Tuning a nanobody against a bacterial thioesterase

An arginine in a loop near the N terminus is the landmark of this site on a bacterial thioesterase, offering a binder both a positive charge and an exposed backbone. Around it lie a strand edge, a helix and another charged loop. All structures and outcomes here are computed predictions, and none comes from an experiment.

Target sequence: MDKIINLNTFRHSIKVKVRFHEVDMMSVVNNAIYFTYFEDARVKYLQDLKAKYKLDEVMSNDSFFIMAHNEIDYLIPAQFDDDLIVHTKIEWIKNTSFGFKHIILNEKTGATIAIGGGVFVHIKLSTKEKQDLPESLIMAIQNFESEAQKI

Starting nanobody: DVQLVESGGGLVQPGGSLRLSCAASGFTVSSYLMGWFRQAPGKEREFIGAISPTIGIKYYAVSEKGRFTISRDNSKNTLYLQMNSLRPEDTAVYYCAARKDSTGFIDYPELFDYWGQGTLVTVSS

Folding the sequences together gives this model.
Amino acid sequence: MDKIINLNTFRHSIKVKVRFHEVDMMSVVNNAIYFTYFEDARVKYLQDLKAKYKLDEVMSNDSFFIMAHNEIDYLIPAQFDDDLIVHTKIEWIKNTSFGFKHIILNEKTGATIAIGGGVFVHIKLSTKEKQDLPESLIMAIQNFESEAQKI
Amino acid sequence: DVQLVESGGGLVQPGGSLRLSCAASGFTVSSYLMGWFRQAPGKEREFIGAISPTIGIKYYAVSEKGRFTISRDNSKNTLYLQMNSLRPEDTAVYYCAARKDSTGFIDYPELFDYWGQGTLVTVSS
């Protein structure tokens, strides 16, 4: 089945250049490396969200996020020295977790390289137990991602 | 010197259309993320849309729902905003903006390096 790609709902991106050590002997990116591109994108997304909505007080100290689920569809192999654009959005919010979606494009051709997503869970670093997402973080996500559902 | 000059604003009736232009000098529009914002009296600047460098991926605010189209003409080094089905609530000063770093949040005004002086659009019933 063809997947419908709607970039209008994605309002955050990063650039990634495919490095020599990230490809196999066929000069295509190793399947597992794509998750590091998603990780780079999520880190920047959360840093940018923190800065835009001034969330320093709620995302410091004992606040940590762990990956509970990670998924990817491989559509077109990326190659050494490709310039990639990794788009990220939050699709949904729960009490202690939220879901990310990703789309990777080739910057020069516009081709969709991969689609992915995952689930992050908020924990206390000191106890490793789940904790509620701060209300200010939920409001920030809802203000930016107006279509993100609180479930 | 980098300069952005908006034009094409004016008075238009509800339901009408208007095309804004943003002439750029001092840089190549296709090398920057180019954006349109607007600011109504007493409100914060609001993102309308942007077009990415090189291949021109287009991004729009969810609220615009297909009424507005961003485009660029590289030969004229000019950015455009086509506005259709205009409403009184579209009354605002419209700004063209440019940023070299096309990453991060595309709709956050503080990340834009250059701004035009704006062009007024009035939609009057």

Numbering runs sequentially along each chain, not by an antibody scheme. The nanobody's CDR3 lies along target Arg11 to Lys15 and reaches the helix carrying Asp48 and Lys52. Its CDR2 faces target His87, Leu105 and the loop around Lys108. Each step mutates the template, meaning the best design so far.

1. Ile55Lys/Tyr108Glu. In CDR2, Ile55 rests against target Glu107 and Lys108, while Tyr108 in CDR3 leans on target Lys52. The modelled interaction gets much stronger, and this becomes the template. Lys55 contacts target Lys108 and Thr109, Glu108 forms a salt bridge with Lys52, and binder Thr54 gains a hydrogen bond to the target's Glu107 backbone. Charge pairing plausibly helps, though neither mutation is tested alone.

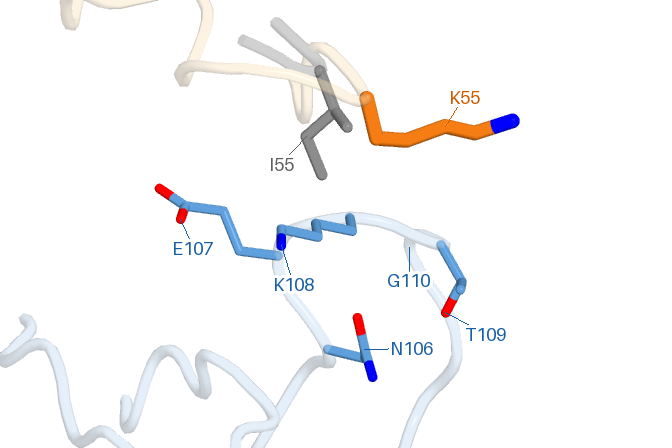
Ile55Lys beside target Asn106 to Gly110, with the old side chain gray, the new one orange and target residues blue. Only one of the repeated predictions is pictured each time, with dashes for its possible hydrogen bonds; some don't hold up in repeat predictions, and the text doesn't count them.

2. Ile106Val. This CDR3 isoleucine pairs backbone to backbone with target Arg11 and touches Arg11 and His12. The variant is predicted to bind much more weakly. Valine keeps the backbone bond but loses His12, and the binder shifts, breaking Thr54's hydrogen bond. The shorter side chain may seat the loop less well.

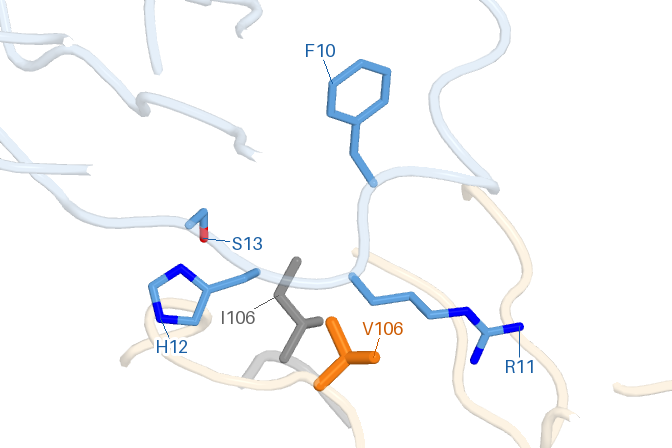
Ile106Val beside target Phe10 to Ser13.

3. Lys55Leu/Glu108Trp. Lys55 touches target Lys108 and Thr109, and Glu108 pairs with target Lys52. The modelled interaction gets weaker. Leucine still meets the loop, and tryptophan covers target Asp48, Ala51 and Lys52. The added nonpolar contact probably fails to repay the lost salt bridge and Thr54 hydrogen bond.

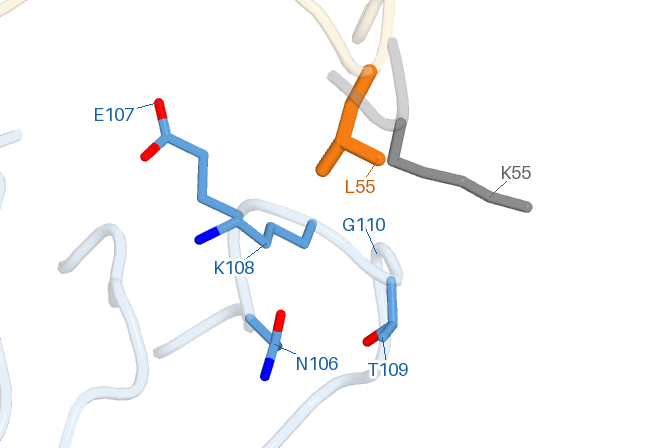
Lys55Leu beside target Asn106 to Gly110.

4. Tyr59Asn/Asp107Glu. Tyr59 in CDR2 sits against target Leu7 and His87 and hydrogen bonds to the histidine. Asp107 in CDR3 forms a salt bridge with target Arg11. A weaker binder is expected. Asn59 bonds to the target backbone at Asn8 and Phe10, and binder Glu107 pairs with Arg11 and Lys52. The pose moves, however, and lost CDR2 packing may outweigh these new bonds.

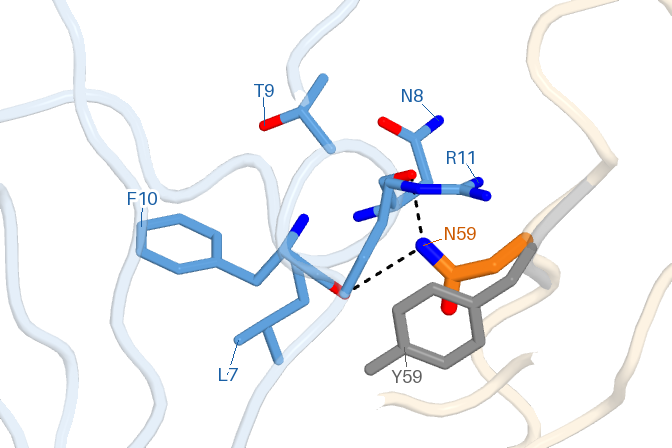
Tyr59Asn near target Leu7 to Arg11, with the old binder laid onto the new pose.

5. Thr54Lys/Ile106Val. Thr54 bonds to the target's Glu107 backbone and touches Lys108, while Ile106 lies against target Arg11 and His12. This pair is predicted to bind more weakly. Lys54 only grazes the loop, Val106 loses His12, and the binder moves. The contacts do not explain why the drop is smaller than with valine alone.

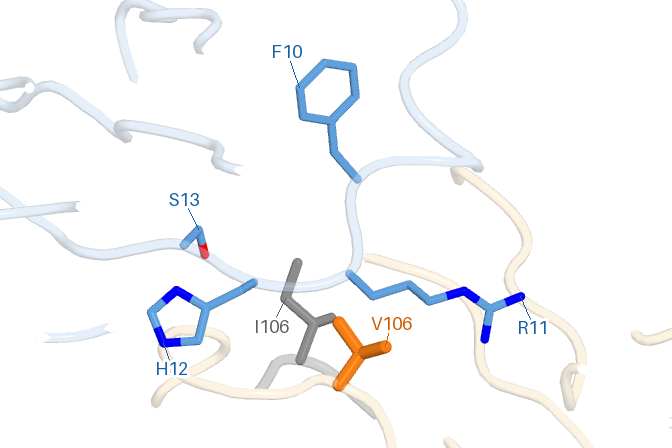
The Ile106Val half of the pair, with target Phe10 to Ser13.

6. Tyr59His/Asp107Glu. The tyrosine contacts target Leu7 and His87, and the aspartate pairs with target Arg11. The modelled interaction gets much weaker. In a shifted pose, His59 touches target Asn8 and bonds to the Phe10 backbone, while binder Glu107 bridges Arg11 and Lys52. As in step 4, extra charge pairing seems a poor trade for the original CDR2 contacts.

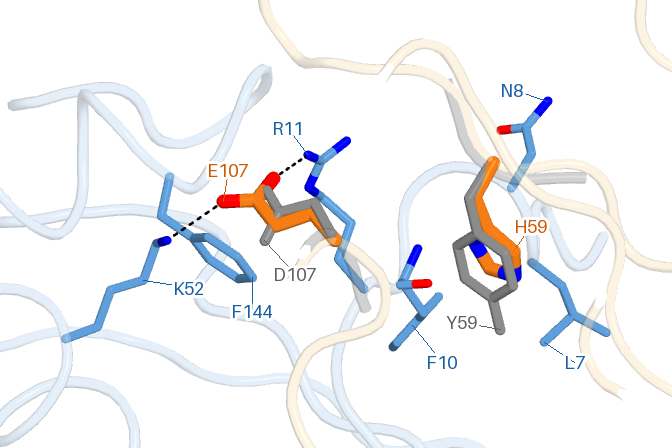
Tyr59His/Asp107Glu near target Asn8, Phe10, Arg11 and Lys52, with the old binder laid onto the new pose.

7. Gly104Gln. This CDR3 glycine pairs its backbone with that of target Ser13. The mutant is expected to be a much weaker binder. Glutamine keeps that bond and adds one to target Lys44, but the nanobody moves and Thr54 and Lys55 lose loop contacts. Accommodating a side chain here apparently displaces CDR2.

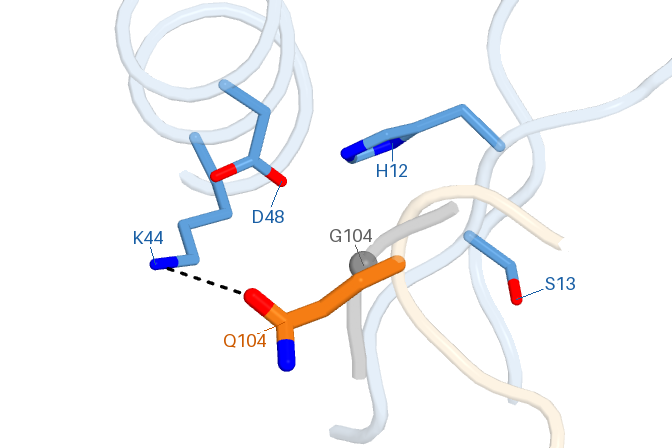
Gly104Gln among target His12, Ser13, Lys44 and Asp48.

8. Lys55Asn/Tyr59Ile. Lys55 lies along target Lys108 and Thr109, and Tyr59 against target Leu7 and His87. Predicted binding is much weaker. Both replacements make only glancing contact, and the pose changes. CDR2 has probably lost too much of its hold, although the blame cannot be divided.

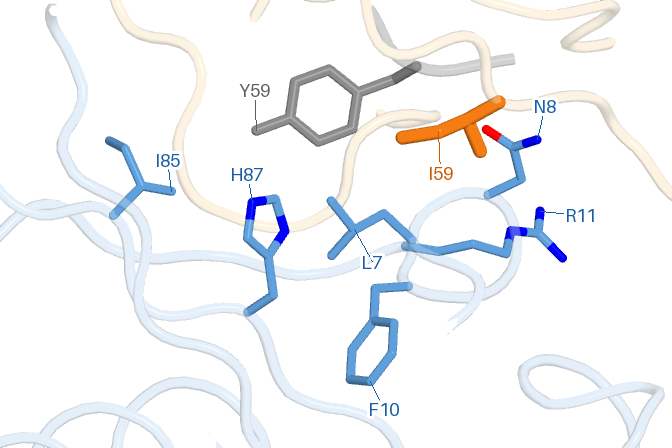
Tyr59Ile near target Leu7, Asn8, Ile85 and His87.

9. Gly104Asp/Ile106Val. The original residues pair with the target backbone at Ser13 and Arg11, respectively. The modelled interaction gets much weaker. No reliable pose emerges, so there are no contacts to interpret, but the result agrees with steps 2 and 7.

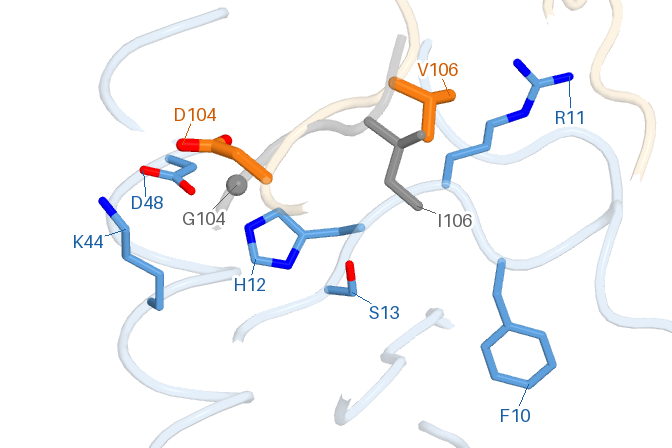
Gly104Asp/Ile106Val with target Phe10 to Ser13, Lys44 and Asp48.

10. Gly104Arg/Glu108Arg. Gly104 bonds to target Ser13, and Glu108 pairs with target Lys52. This design is predicted to bind much more weakly, and its placement is uncertain. Crowding at binder position 104 and repulsion from Lys52 are reasonable guesses.

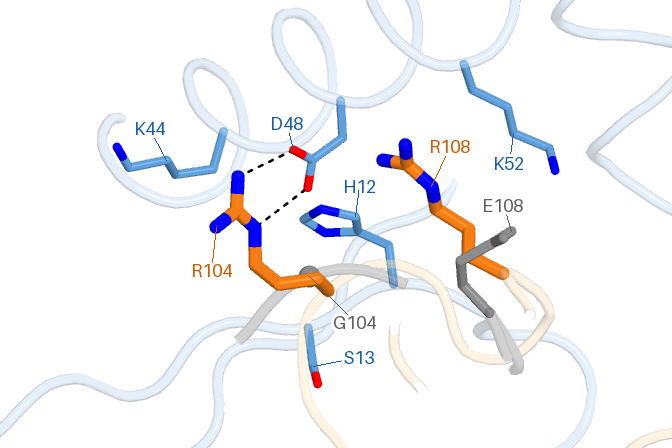
Gly104Arg/Glu108Arg with target Ser13, Lys44, Asp48 and Lys52.

11. Pro53Ala/Phe105Ile. Pro53 in CDR2 just brushes target Glu107, while Phe105 in CDR3 sits among target His12, Asp48, Leu49, Lys52 and Phe144. The variant is predicted to bind more tightly and becomes the template. Ala53 stays peripheral, Ile105 touches Asp48 and Phe144, and binder Thr103 gains a hydrogen bond to the target's Lys15 backbone. A smaller hydrophobic group may fit better, though this step cannot separate the mutations.

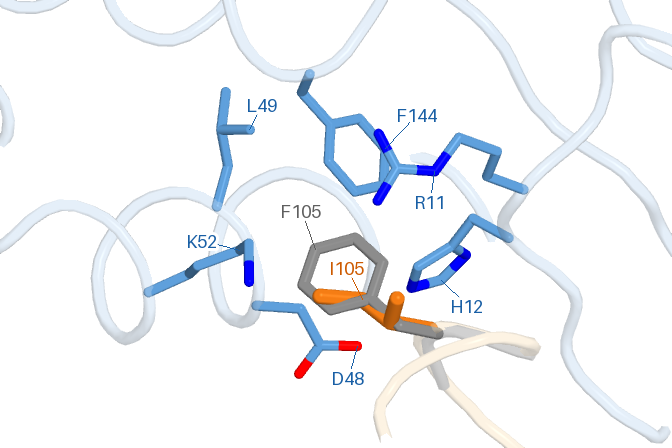
Phe105Ile among target His12, Asp48, Leu49, Lys52 and Phe144.

12. Tyr59Ile/Ile106Gln. Tyr59 contacts target Leu7 and His87, and Ile106 contacts target Arg11 and His12. A much weaker binder is expected, with no trustworthy pose. Losing the tyrosine could be enough to explain this, so it says little about glutamine.

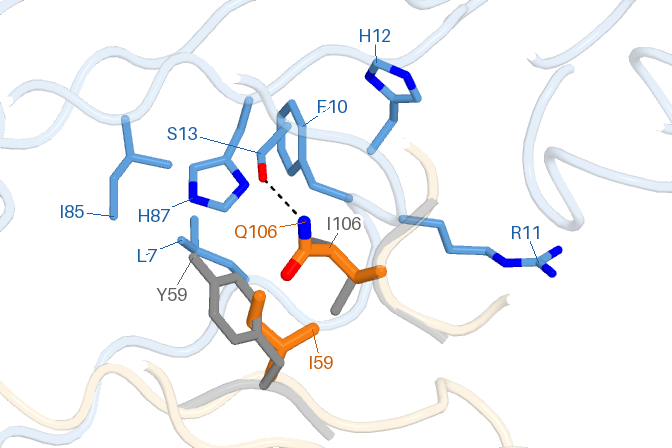
Tyr59Ile/Ile106Gln with target Leu7, Phe10 to Ser13 and His87.

13. Ile105Phe. The isoleucine touches target Asp48 and Phe144, and binder Ala53 stays in place. The modelled interaction gets weaker, even though the ring also reaches target His12 and Lys52. This isolates a preference for isoleucine, perhaps a matter of shape, since touching more residues does not help.

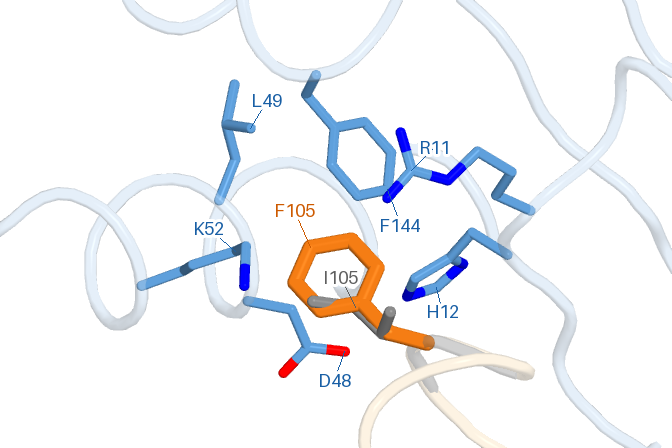
Ile105Phe among target His12, Asp48, Lys52 and Phe144.

14. Asp107Glu/Glu108Thr. These binder acids pair with target Arg11 and Lys52, respectively. The mutant is predicted to bind much more weakly. The new glutamate only skims target Lys52 and Phe144, threonine finds no steady partner, and the binder shifts. Losing the salt bridges is the likely cost.

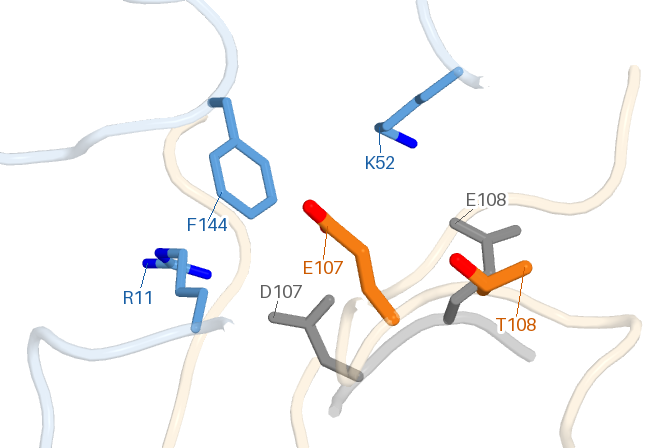
Asp107Glu/Glu108Thr with target Arg11, Lys52 and Phe144.

15. Ala53Leu/Tyr59Phe. Ala53 scarcely reaches target Glu107, while Tyr59 touches target Leu7 and bonds to His87. The modelled interaction becomes much weaker. Leucine makes no lasting contact, and Phe59 lies against target Asn8 instead. The missing hydroxyl is a suspect, though leucine may contribute.

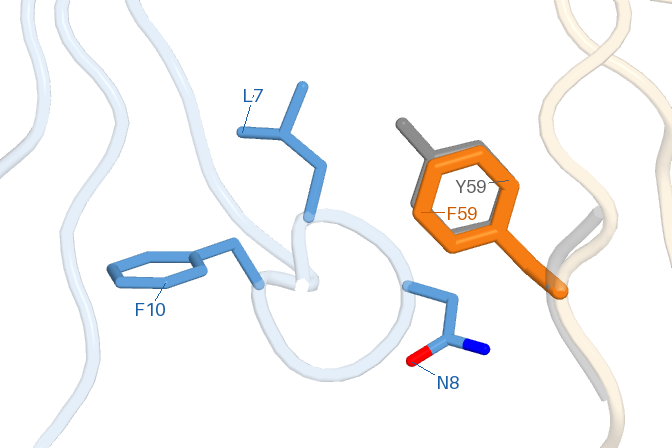
Tyr59Phe near target Leu7, Asn8 and Phe10, with the old binder laid onto the new pose.

16. Ile106Val. Now next to binder Ile105, Ile106 still contacts target Arg11 and His12. The result is expected to be a much weaker binder. Valine again keeps the backbone bond and loses His12 as the pose shifts, suggesting that it is too short with either neighbor.

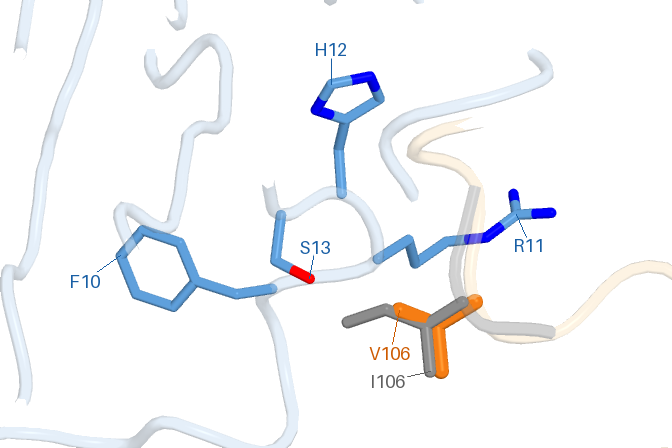
Ile106Val alongside target Phe10 to Ser13.

17. Tyr59Phe. This removes only the hydroxyl from the residue that touches target Leu7 and bonds to His87. The variant is predicted to bind much more weakly. The ring moves to target Asn8, and binder Thr54 and Lys55 lose their original loop contacts. The His87 hydrogen bond therefore seems to position CDR2.

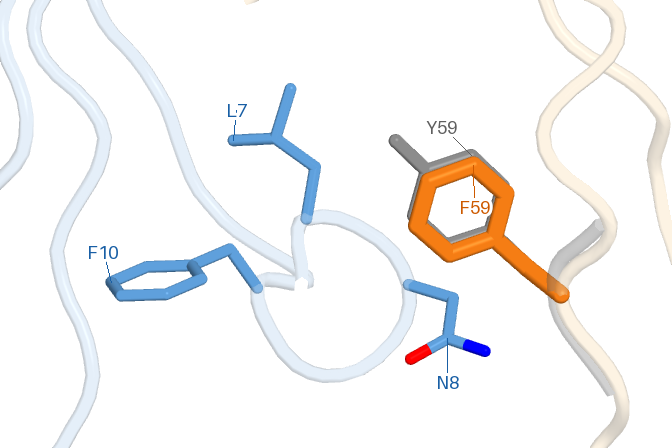
Tyr59Phe beside target Leu7, Asn8 and Phe10, with the old binder overlaid on the new pose.

18. Ile106Arg. The isoleucine rests on target Arg11 and His12 and pairs with the Arg11 backbone. The modelled interaction gets stronger, and this becomes the template. Arginine keeps the backbone pairing and adds hydrogen bonds to target Ser13 and the Phe10 backbone, although binder Thr103 loses its bond to Lys15. Packing against His12 appears dispensable when a long side chain can reach polar partners instead.

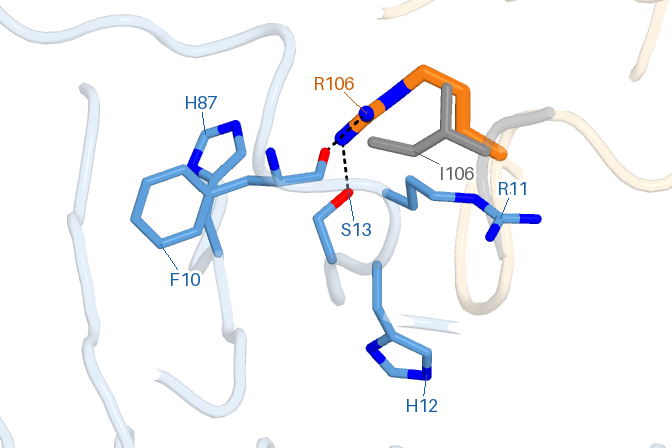
Ile106Arg with target Phe10 to Ser13 and His87.

The best design overall comes from step 18. It carries Pro53Ala/Ile55Lys/Phe105Ile/Ile106Arg/Tyr108Glu, has a confidently modelled interface, and is predicted to bind much more tightly than the starting nanobody.

Final sequence: DVQLVESGGGLVQPGGSLRLSCAASGFTVSSYLMGWFRQAPGKEREFIGAISATKGIKYYAVSEKGRFTISRDNSKNTLYLQMNSLRPEDTAVYYCAARKDSTGIRDEPELFDYWGQGTLVTVSS

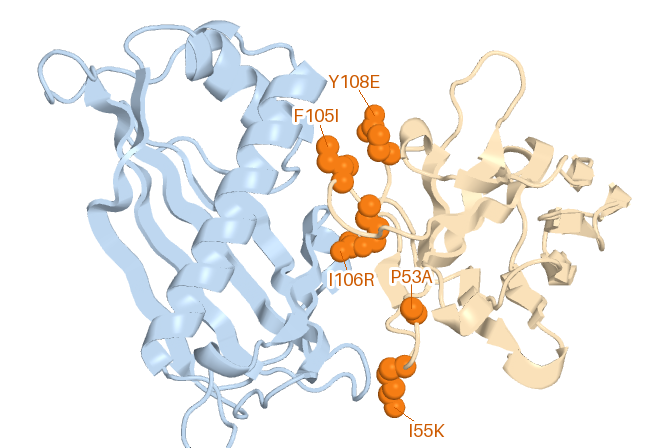
The final complex, with the target pale blue, the binder pale orange and side chains that differ from the start as orange spheres.

So what does this target want? The predictions favor a CDR3 whose backbone pairs with target Arg11 and Ser13. That goes with glycine at binder position 104, a compact hydrophobic isoleucine at 105 against target Asp48 and Phe144, and a long hydrogen bond donor, arginine, at 106. Binder Asp107 and Glu108 supply the acids for target Arg11 and Lys52.

In CDR2, the predictions favor Tyr59 with its hydroxyl on target His87, plus Thr54 and Lys55 against the target's Glu107 to Thr109 loop. The evidence for binder positions 54, 55, 107 and 108 is less direct because they only change in pairs, and Ala53 has no demonstrated benefit of its own.

The changes to avoid, by these predictions, are replacing Tyr59, adding bulk at 104, shortening 106 to valine and giving up the salt bridges. Be wary, too, of a new local contact that comes with CDR2 slipping from its place.